Tuning an antibody Fv against a muconolactone isomerase domain protein

The starting design is an antibody Fv modelled against a muconolactone isomerase domain-containing protein from Nitrososphaeria. Its heavy chain (HC) lies over target loops and a neighbouring helix, and its light chain (LC) mainly over another helix. All structures and outcomes here come from computation, not experiment.

Target: MLYLITGEWIEDPTVSLQEYATLWDQMVRPSLETLSNTADEKKTGGVFAGQRAGVLILDVSSHEEVGRFLGSLPFFGRIKWNVTPLQSYRSAIERDSKALGGKG

Starting design: VH: QVQLQQSGPEVVKPGASVKMSCKASGYIFTSYIMHWVRQKPGQGLDWIGYINPLNGYADYDEKFKGKATLTSDTSTSTAYMELSSLRSEDTAVYYCARPSPKAGQPGTFDYWGQGTLVTVSS VL: DIVMTQSPDSLAVSLGERVTMNCKSSQSVYFSLLKKNFLAWYQQKPGQSPKLLIYWASTRASGVPDRFSGSGSGTDFTLTISSVQAEDVAVYYCQQSYDPPTFGGGTKLEIK

Structure prediction before any mutation:
Amino acid sequence: MLYLITGEWIEDPTVSLQEYATLWDQMVRPSLETLSNTADEKKTGGVFAGQRAGVLILDVSSHEEVGRFLGSLPFFGRIKWNVTPLQSYRSAIERDSKALGGKG
Amino acid sequence: QVQLQQSGPEVVKPGASVKMSCKASGYIFTSYIMHWVRQKPGQGLDWIGYINPLNGYADYDEKFKGKATLTSDTSTSTAYMELSSLRSEDTAVYYCARPSPKAGQPGTFDYWGQGTLVTVSS
Amino acid sequence: DIVMTQSPDSLAVSLGERVTMNCKSSQSVYFSLLKKNFLAWYQQKPGQSPKLLIYWASTRASGVPDRFSGSGSGTDFTLTISSVQAEDVAVYYCQQSYDPPTFGGGTKLEIK
Repeated sequence: MLYLITGEWIEDPTVSLQEYATLWDQMVRPSLETLSNTADEKKTGGVFAGQRAGVLILDVSSHEEVGRFLGSLPFFGRIKWNVTPLQSYRSAIERDSKALGGKG
Repeated sequence: QVQLQQSGPEVVKPGASVKMSCKASGYIFTSYIMHWVRQKPGQGLDWIGYINPLNGYADYDEKFKGKATLTSDTSTSTAYMELSSLRSEDTAVYYCARPSPKAGQPGTFDYWGQGTLVTVSS
Repeated sequence: DIVMTQSPDSLAVSLGERVTMNCKSSQSVYFSLLKKNFLAWYQQKPGQSPKLLIYWASTRASGVPDRFSGSGSGTDFTLTISSVQAEDVAVYYCQQSYDPPTFGGGTKLEIK
């Protein structure tokens, strides 16, 4: 099953630049390394250019596996996640053709 | 250095509630999820749930839903657990615990508080 | 829930002996997307909080002596202490994090 995942870093204005450098080393970079290893080879995700946000498409067996993957990331609690299940275009054609009386 | 300092022991009667604290220091409190774990006398460890201090979201193991309530106060870097409707089988040591990125993944706990003993006696 | 079963419940050994203890999960804790086993080992000395020893089944946590090693995959895991020291008297717990965390019942190690 395919899932579209977007994530946006939750800015905390009380975190100084020095404190952010610590978060970068301890959680952000390790999380991005995991995302790179998962998505870059398959071209299934990336960071929005110039933004602290990104997109990933996962092909997994359940929404539990999506939750397990995201929950394994060190920065999990600092990202605003959006998870959307995807239906294939072929499946949408077939379902909607039946519902509308299509003969296809 | 990371430290989790928990509140002192509690002795309470059946039916009462208790609220214990876990004060964090040495790290950015809002950036790490805080977990809670129970250990009954002479027994193993039970995961209770977690709270995200950044947004207050909490989730619980099924057997603790309705029993435990997790909150936090970002101004004091303190996580709280309230246990309600206490019974004698709730007598245990209760730990707060934090994952470390160096320990691999968020479900693995490298930093632990010293524990809060809750004794429920008639 | 994933049930974690440890064996033996307890054991007593002489100083310097090699010790092996086992942990079995009711279902696989191997996450193929990350190619990791979501299994950890903790040491709890009398009167103390648990201390992380091993994560990802076989990776030693920082500051853990190299006499501790973890092995296994999927459902069957082993913690080995190559040469037991007096300070190793503790209860050892395995823990999975493939799902919401669950712990084994523990293996108590004593010195004869």

Numbering is sequential along each chain, not by an antibody scheme. HC Ile28, Ser31, Tyr32 and Pro101 cover the target helix bearing Leu23, Gln26 and Met27, while HC Ile33, Asn52 and Leu54 meet the target's Phe76 to Arg78 loop. LC Phe31, Leu33 and Leu34 surround target Phe69, and LC Tyr98 and Asp99 hold target Arg68. Each candidate is built on and compared with the best design so far, the template, and only an improvement is carried forward.

1. When HC p.Pro106Gln + LC p.Leu34Thr is applied, predicted binding stays about the same. In CDR-H3, HC Gln106 keeps target Gly71 and trades Ser72 for Phe76, while neighbouring HC Gln105 gains hydrogen bonds to the target backbone at Gly71 and Pro74. LC Thr34 still touches target Phe69. The new contacts bring no evident net gain.

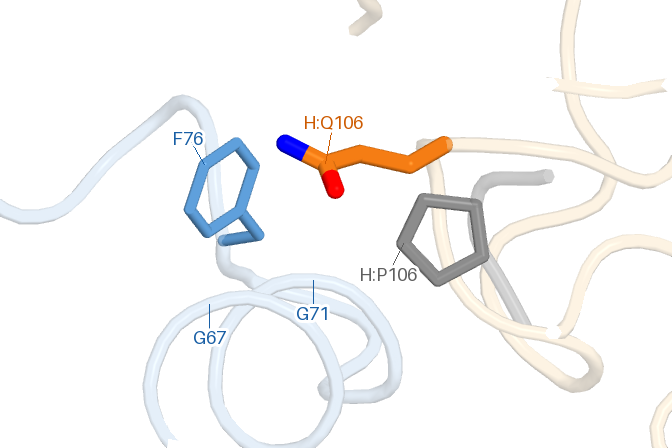
HC p.Pro106Gln near target Gly67, Gly71 and Phe76, with the old binder laid onto the new pose (old side chain gray, new orange, target residues blue). Here and below, any dashes link polar atoms that lie close in one sampled model; a bond that most other predictions lack is treated as absent in the text.

2. The HC p.Ser31Leu + LC p.Asp99Leu pair severely compromises predicted affinity. In the template, HC Ser31 fits against target Leu23 and Arg78, and LC Asp99 forms a salt bridge with target Arg68. The variant cannot be placed reliably, so crowding at the first site and lost charge pairing at the second are only plausible causes.

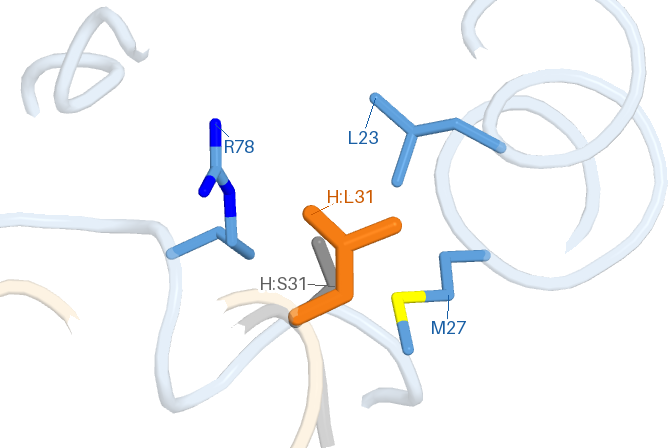
HC p.Ser31Leu with target Leu23, Met27 and Arg78.

3. HC p.Ala103Ser + HC p.Pro106Glu is worth a look, because it impairs modelled binding. HC position 103 makes no consistent contact either way. HC Glu106 reaches target Phe76 but gives up the proline's packing on Gly71 and Ser72, suggesting that a carboxylate suits this uncharged patch poorly.

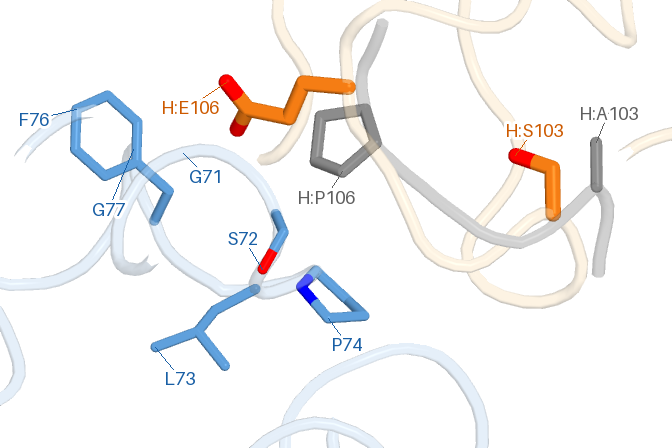
HC p.Ala103Ser + HC p.Pro106Glu with target Gly71, Ser72, Pro74 and Phe76.

4. The LC p.Tyr98Asn variant, modelled with the target, is seemingly a far weaker binder. The CDR-L3 tyrosine lies against target Arg68 and hydrogen-bonds to it through its own backbone; with asparagine, no dependable pose emerges. Asparagine has the same backbone, so the missing ring is the likely problem.

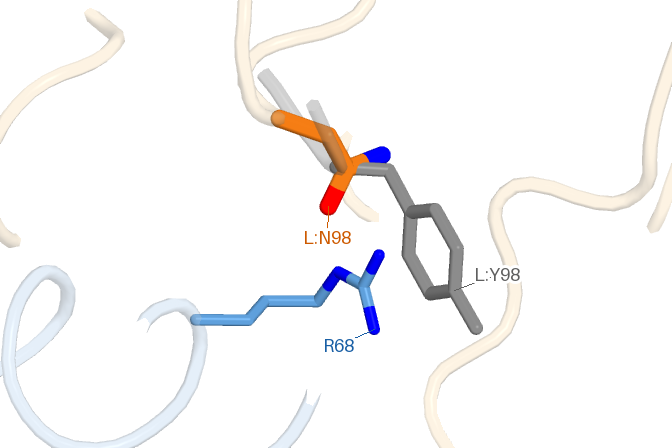
LC p.Tyr98Asn beside target Arg68, with the variant laid onto the earlier design's pose.

5. With HC p.Tyr32Leu + LC p.Asp99Trp, binding is expected to weaken sharply, and the pose becomes uncertain. Leucine cannot reproduce the hydrogen bond from HC Tyr32 to target Gln26, nor can tryptophan form the salt bridge to target Arg68. Either loss could be responsible.

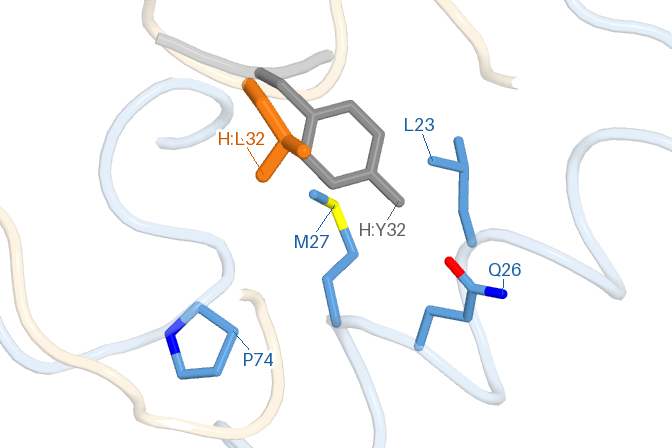
HC p.Tyr32Leu with target Leu23, Gln26, Met27 and Pro74.

6. The LC p.Phe31Ser substitution lowers predicted affinity. The CDR-L1 ring rests on target Arg68 and Phe69, whereas serine, probably too short, makes no lasting contact. HC Pro106 also loses touch with target Ser72.

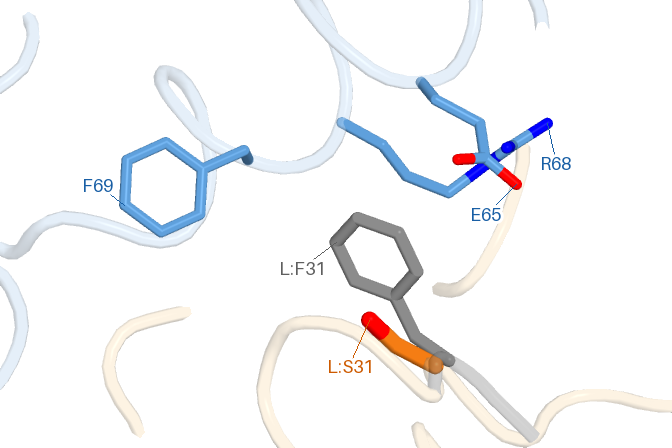
LC p.Phe31Ser with target Glu65, Arg68 and Phe69.

7. HC p.Pro101Ser + LC p.Tyr98Glu deserves a look, because it greatly impairs computed binding. It removes the proline against target Gln26 and Pro74 and the ring against target Arg68, leaving no trustworthy pose. Offering that arginine another acid apparently does not compensate.

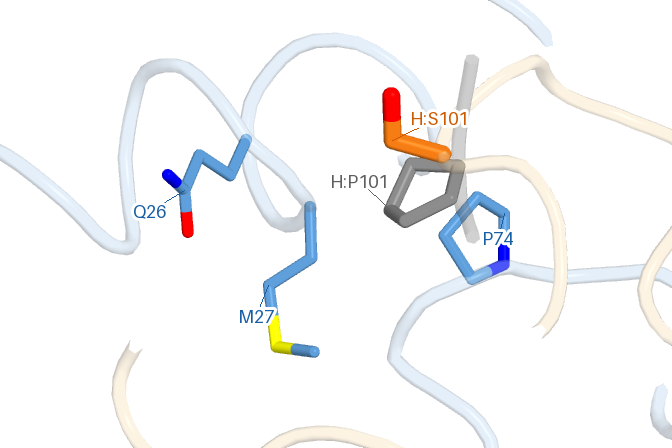
HC p.Pro101Ser with target Gln26, Met27 and Pro74.

8. The HC p.Ile33Tyr variant, as modelled, seems no different as a binder. This CDR-H1 position keeps target Phe76 and adds Gly77, and HC Ser31 picks up target Met27. Isoleucine may already supply the packing that matters.

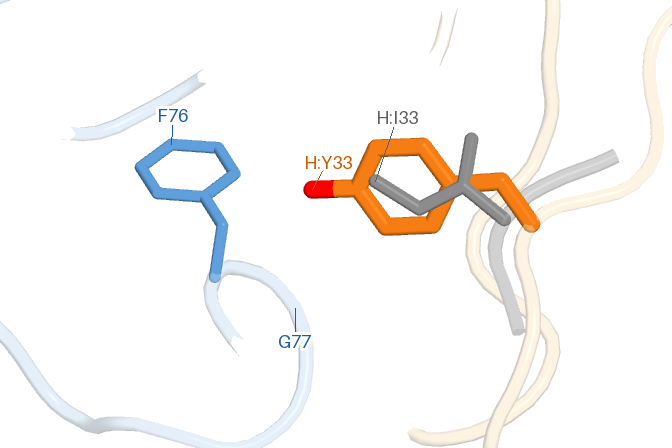
HC p.Ile33Tyr with target Phe76 and Gly77.

9. When HC p.Leu54Phe is applied, predicted binding is essentially unchanged. The CDR-H2 ring retains target Ile10 and Arg78 and adds Asp12. Possibly offsetting that, HC Ser31 leaves target Arg78 and HC Asn52 loses its hydrogen bond to target Gly77.

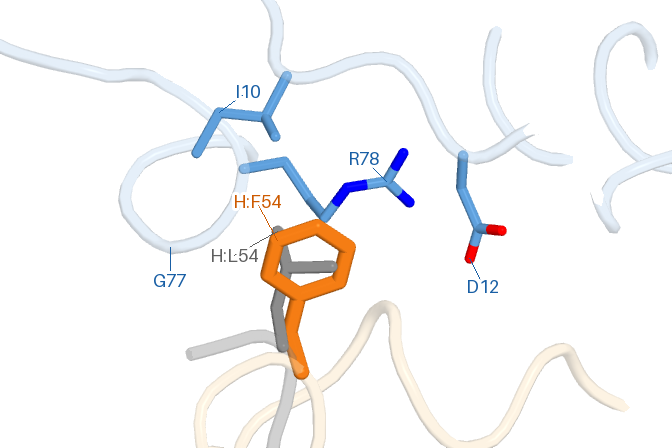
HC p.Leu54Phe with target Ile10, Asp12, Gly77 and Arg78.

10. The HC p.Pro106Tyr substitution boosts predicted affinity and enters the template. Tyrosine keeps target Gly71 and exchanges Ser72 for Phe76, HC Gln105 hydrogen-bonds to the target backbone at Gly71 and Pro74, and HC Ser31 meets target Met27. Candidate 1 gains the same contacts without benefit, so a broad ring may cover the glycine and phenylalanine better than glutamine does, although that candidate's LC substitution clouds the comparison.

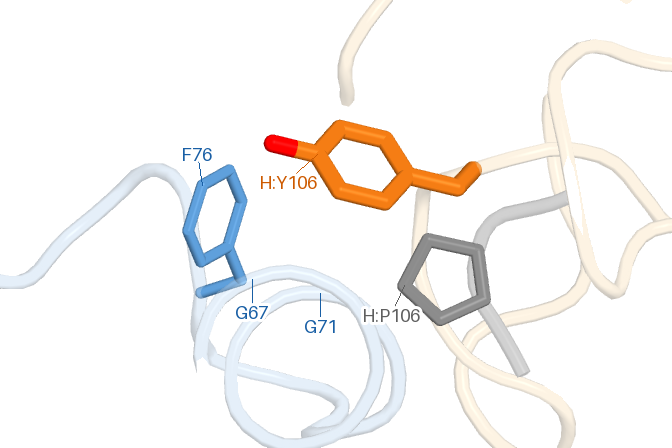
HC p.Pro106Tyr near target Gly67, Gly71 and Phe76, with the old binder laid onto the new pose.

11. HC p.Leu54Tyr + HC p.Tyr106Trp merits attention, because it weakens modelled binding. HC Tyr54 keeps target Ile10 but drops Arg78, and HC Asn52 loses its bond to target Gly77. HC Trp106 gains a backbone hydrogen bond with target Gly71 but leaves Phe76. Together, the larger rings may loosen the fit along that target loop.

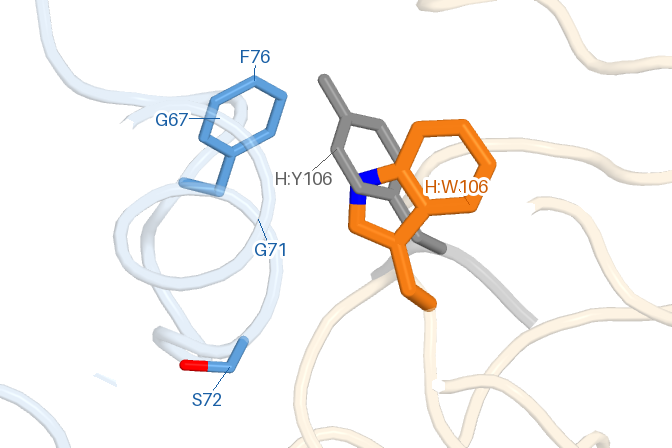
HC p.Tyr106Trp with target Gly67, Gly71, Ser72 and Phe76.

12. The HC p.Asn52Lys variant, modelled in the complex, seems to bind about as well as the template. The longer CDR-H2 side chain lies along target Gly77 and hydrogen-bonds to the backbone of Ile79 instead, apparently an even exchange.

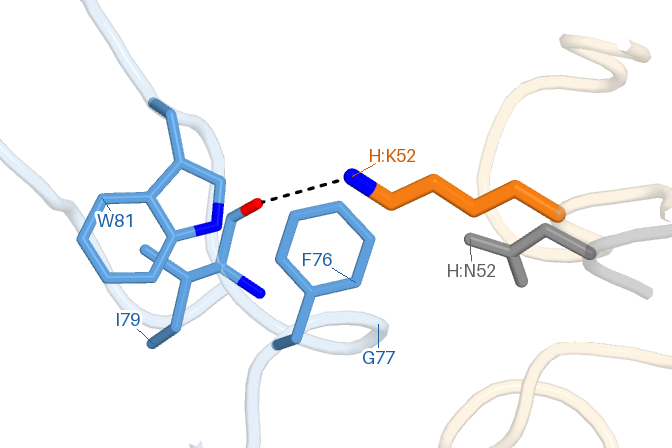
HC p.Asn52Lys with target Phe76, Gly77, Ile79 and Trp81.

13. With HC p.Tyr106Trp alone, binding is expected to hold steady. Tryptophan keeps target Gly71 and Phe76, touches Arg68 and hydrogen-bonds to the Gly67 backbone. Either aromatic seems adequate, which points to HC Tyr54, alone or in combination, as the trouble in candidate 11.

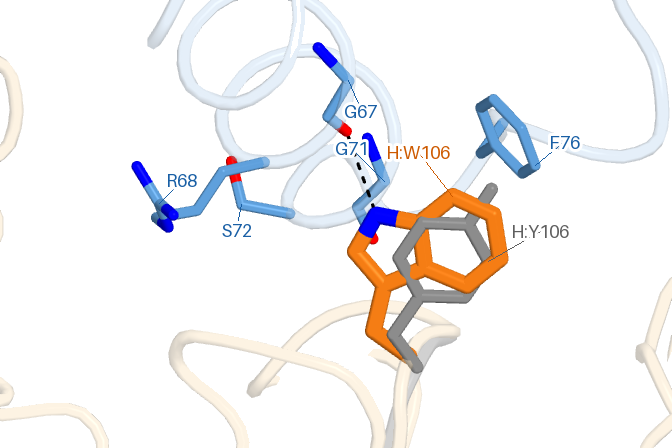
HC p.Tyr106Trp with target Gly67, Arg68, Gly71 and Phe76.

14. The HC p.Asn52Lys + LC p.Phe38Tyr pair raises predicted affinity, and both join the template. The lysine again reaches the backbone of target Ile79. In CDR-L1, LC Phe38 by now rests on target Arg68; tyrosine keeps that contact and adds packing and a hydrogen bond with target Ser72. HC Tyr106 also gains a backbone bond with target Gly71. Since lysine alone is neutral, the new hydroxyl probably matters, though the two may cooperate.

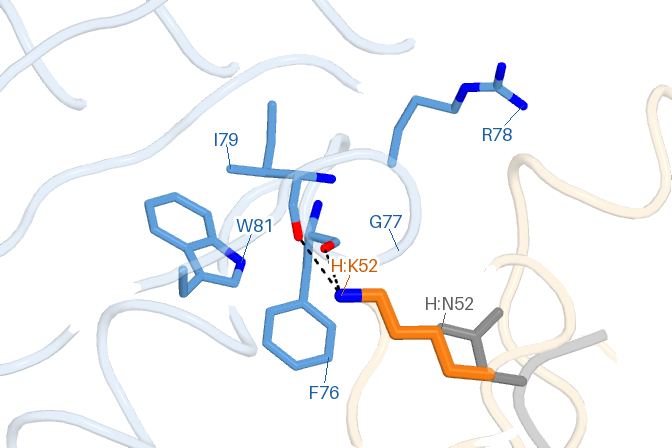
HC p.Asn52Lys with target Phe76, Gly77, Arg78 and Ile79.

15. HC p.Ser31Asp + HC p.Tyr50Leu is worth examining, because it impairs predicted binding. HC Asp31 swaps packing on target Met27 for a salt bridge with Arg78, but HC Ile28 leaves target Glu19 and HC Tyr106 loses its backbone bond to target Gly71. HC position 50 has no stable contact before or after. Burying a charge may cost more than the bridge returns, or HC Tyr50 may support nearby loops.

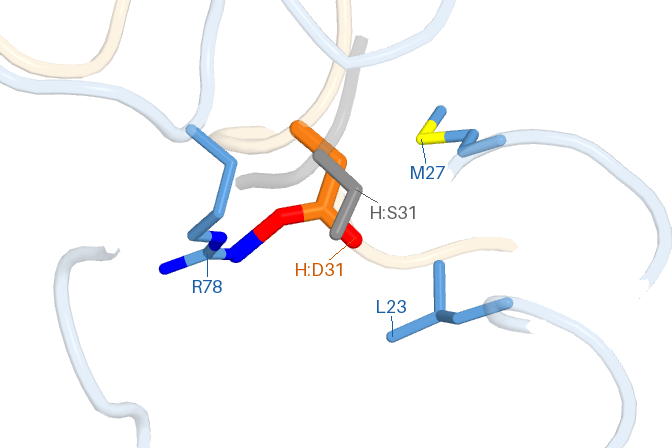
HC p.Ser31Asp with target Leu23, Met27 and Arg78.

16. The HC p.Pro101Phe variant is, in the model, seemingly a weaker binder. The template's proline sits against target Met27 and Pro74; phenylalanine keeps Met27 but trades Pro74 for Gln26. A compact, rigid residue may better span this helix and loop while shaping CDR-H3.

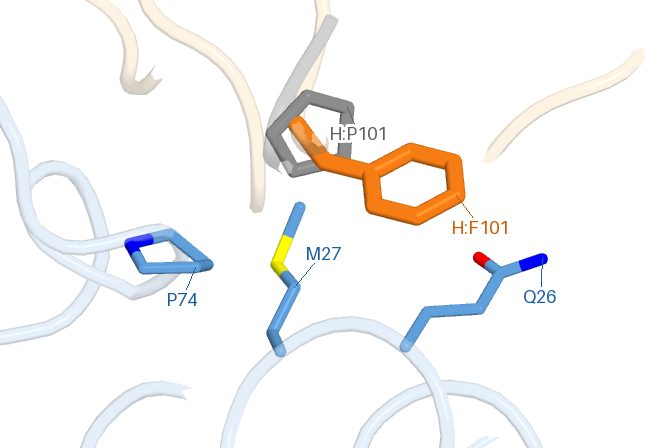
HC p.Pro101Phe with target Gln26, Met27 and Pro74.

17. When HC p.Leu54Ile + HC p.Lys102Arg is applied, binding is predicted to strengthen, and both are kept. HC Ile54 adds target Asp12 to Ile10 and Arg78. Where lysine only grazes target Gln26 and Pro74, HC Arg102 hydrogen-bonds to the backbone of target Asp25. HC Tyr50 and Lys52 settle onto target Phe76 as HC Tyr106 leaves it, HC Ser31 gains target Leu23, and HC Thr30 loses a hydrogen bond to target Arg78. Neither substitution can be credited separately.

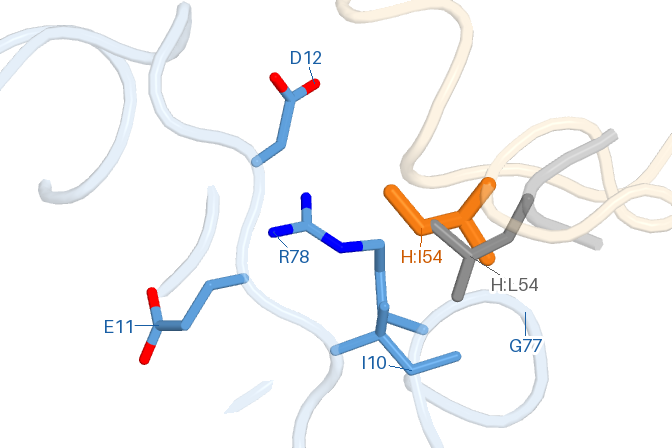
HC p.Leu54Ile with target Ile10, Asp12 and Arg78.

18. The HC p.Pro101Gly + LC p.Tyr98Ser pair compromises computed affinity. HC Gly101 loses target Met27 and only brushes Pro74, while LC Ser98 touches target Arg68 without the backbone hydrogen bond. HC Tyr32 and Tyr106 lose their bonds to target Gln26 and Gly71 respectively, despite new HC Tyr106 packing on target Gly67 and Phe76. The smaller residues probably leave both CDR3 loops less well braced.

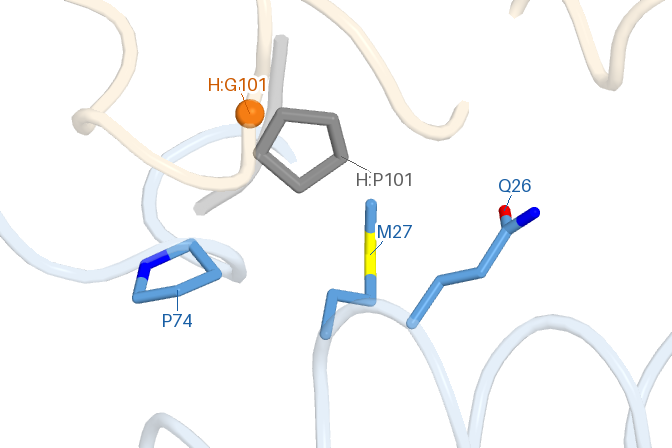
HC p.Pro101Gly with target Gln26, Met27 and Pro74.

The best design overall is candidate 17, carrying HC p.Asn52Lys + HC p.Leu54Ile + HC p.Lys102Arg + HC p.Pro106Tyr + LC p.Phe38Tyr. It is predicted to bind far better than the start, with a confidently modelled interface.

Final design: VH: QVQLQQSGPEVVKPGASVKMSCKASGYIFTSYIMHWVRQKPGQGLDWIGYIKPINGYADYDEKFKGKATLTSDTSTSTAYMELSSLRSEDTAVYYCARPSPRAGQYGTFDYWGQGTLVTVSS VL: DIVMTQSPDSLAVSLGERVTMNCKSSQSVYFSLLKKNYLAWYQQKPGQSPKLLIYWASTRASGVPDRFSGSGSGTDFTLTISSVQAEDVAVYYCQQSYDPPTFGGGTKLEIK

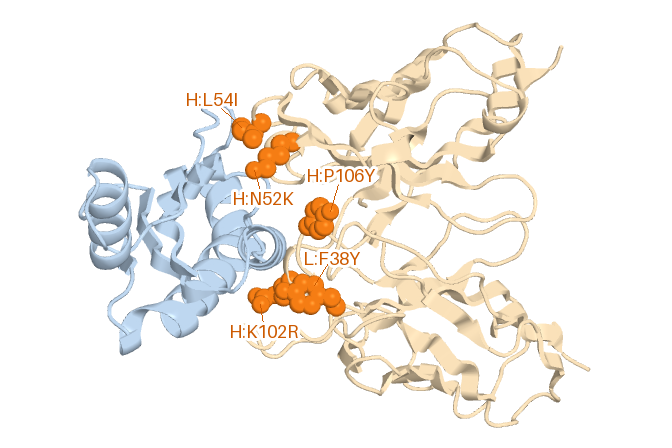
The whole final complex, with the target pale blue, the binder pale orange and side chains that differ from the start as orange spheres.

So what does this target want? Around target Arg68 and Phe69, the predictions favor aromatics at LC 31 and 98 and retaining the acid at LC 99, although that acid is only replaced alongside other changes. They favor tyrosine or tryptophan at HC 106 over target Gly71, tyrosine at LC 38 to reach target Ser72, and proline at HC 101 between target Met27 and Pro74.

On evidence from paired substitutions, they also favor a small HC Ser31 beside HC Tyr32, an aliphatic HC Ile54 against target Ile10, and long basic side chains at HC 52 and 102 that reach the target backbone. They argue against shrinking the LC aromatics, placing acids at HC 31 or 106, and assuming that extra bulk at HC 33 or 54 helps just because it touches more of the target.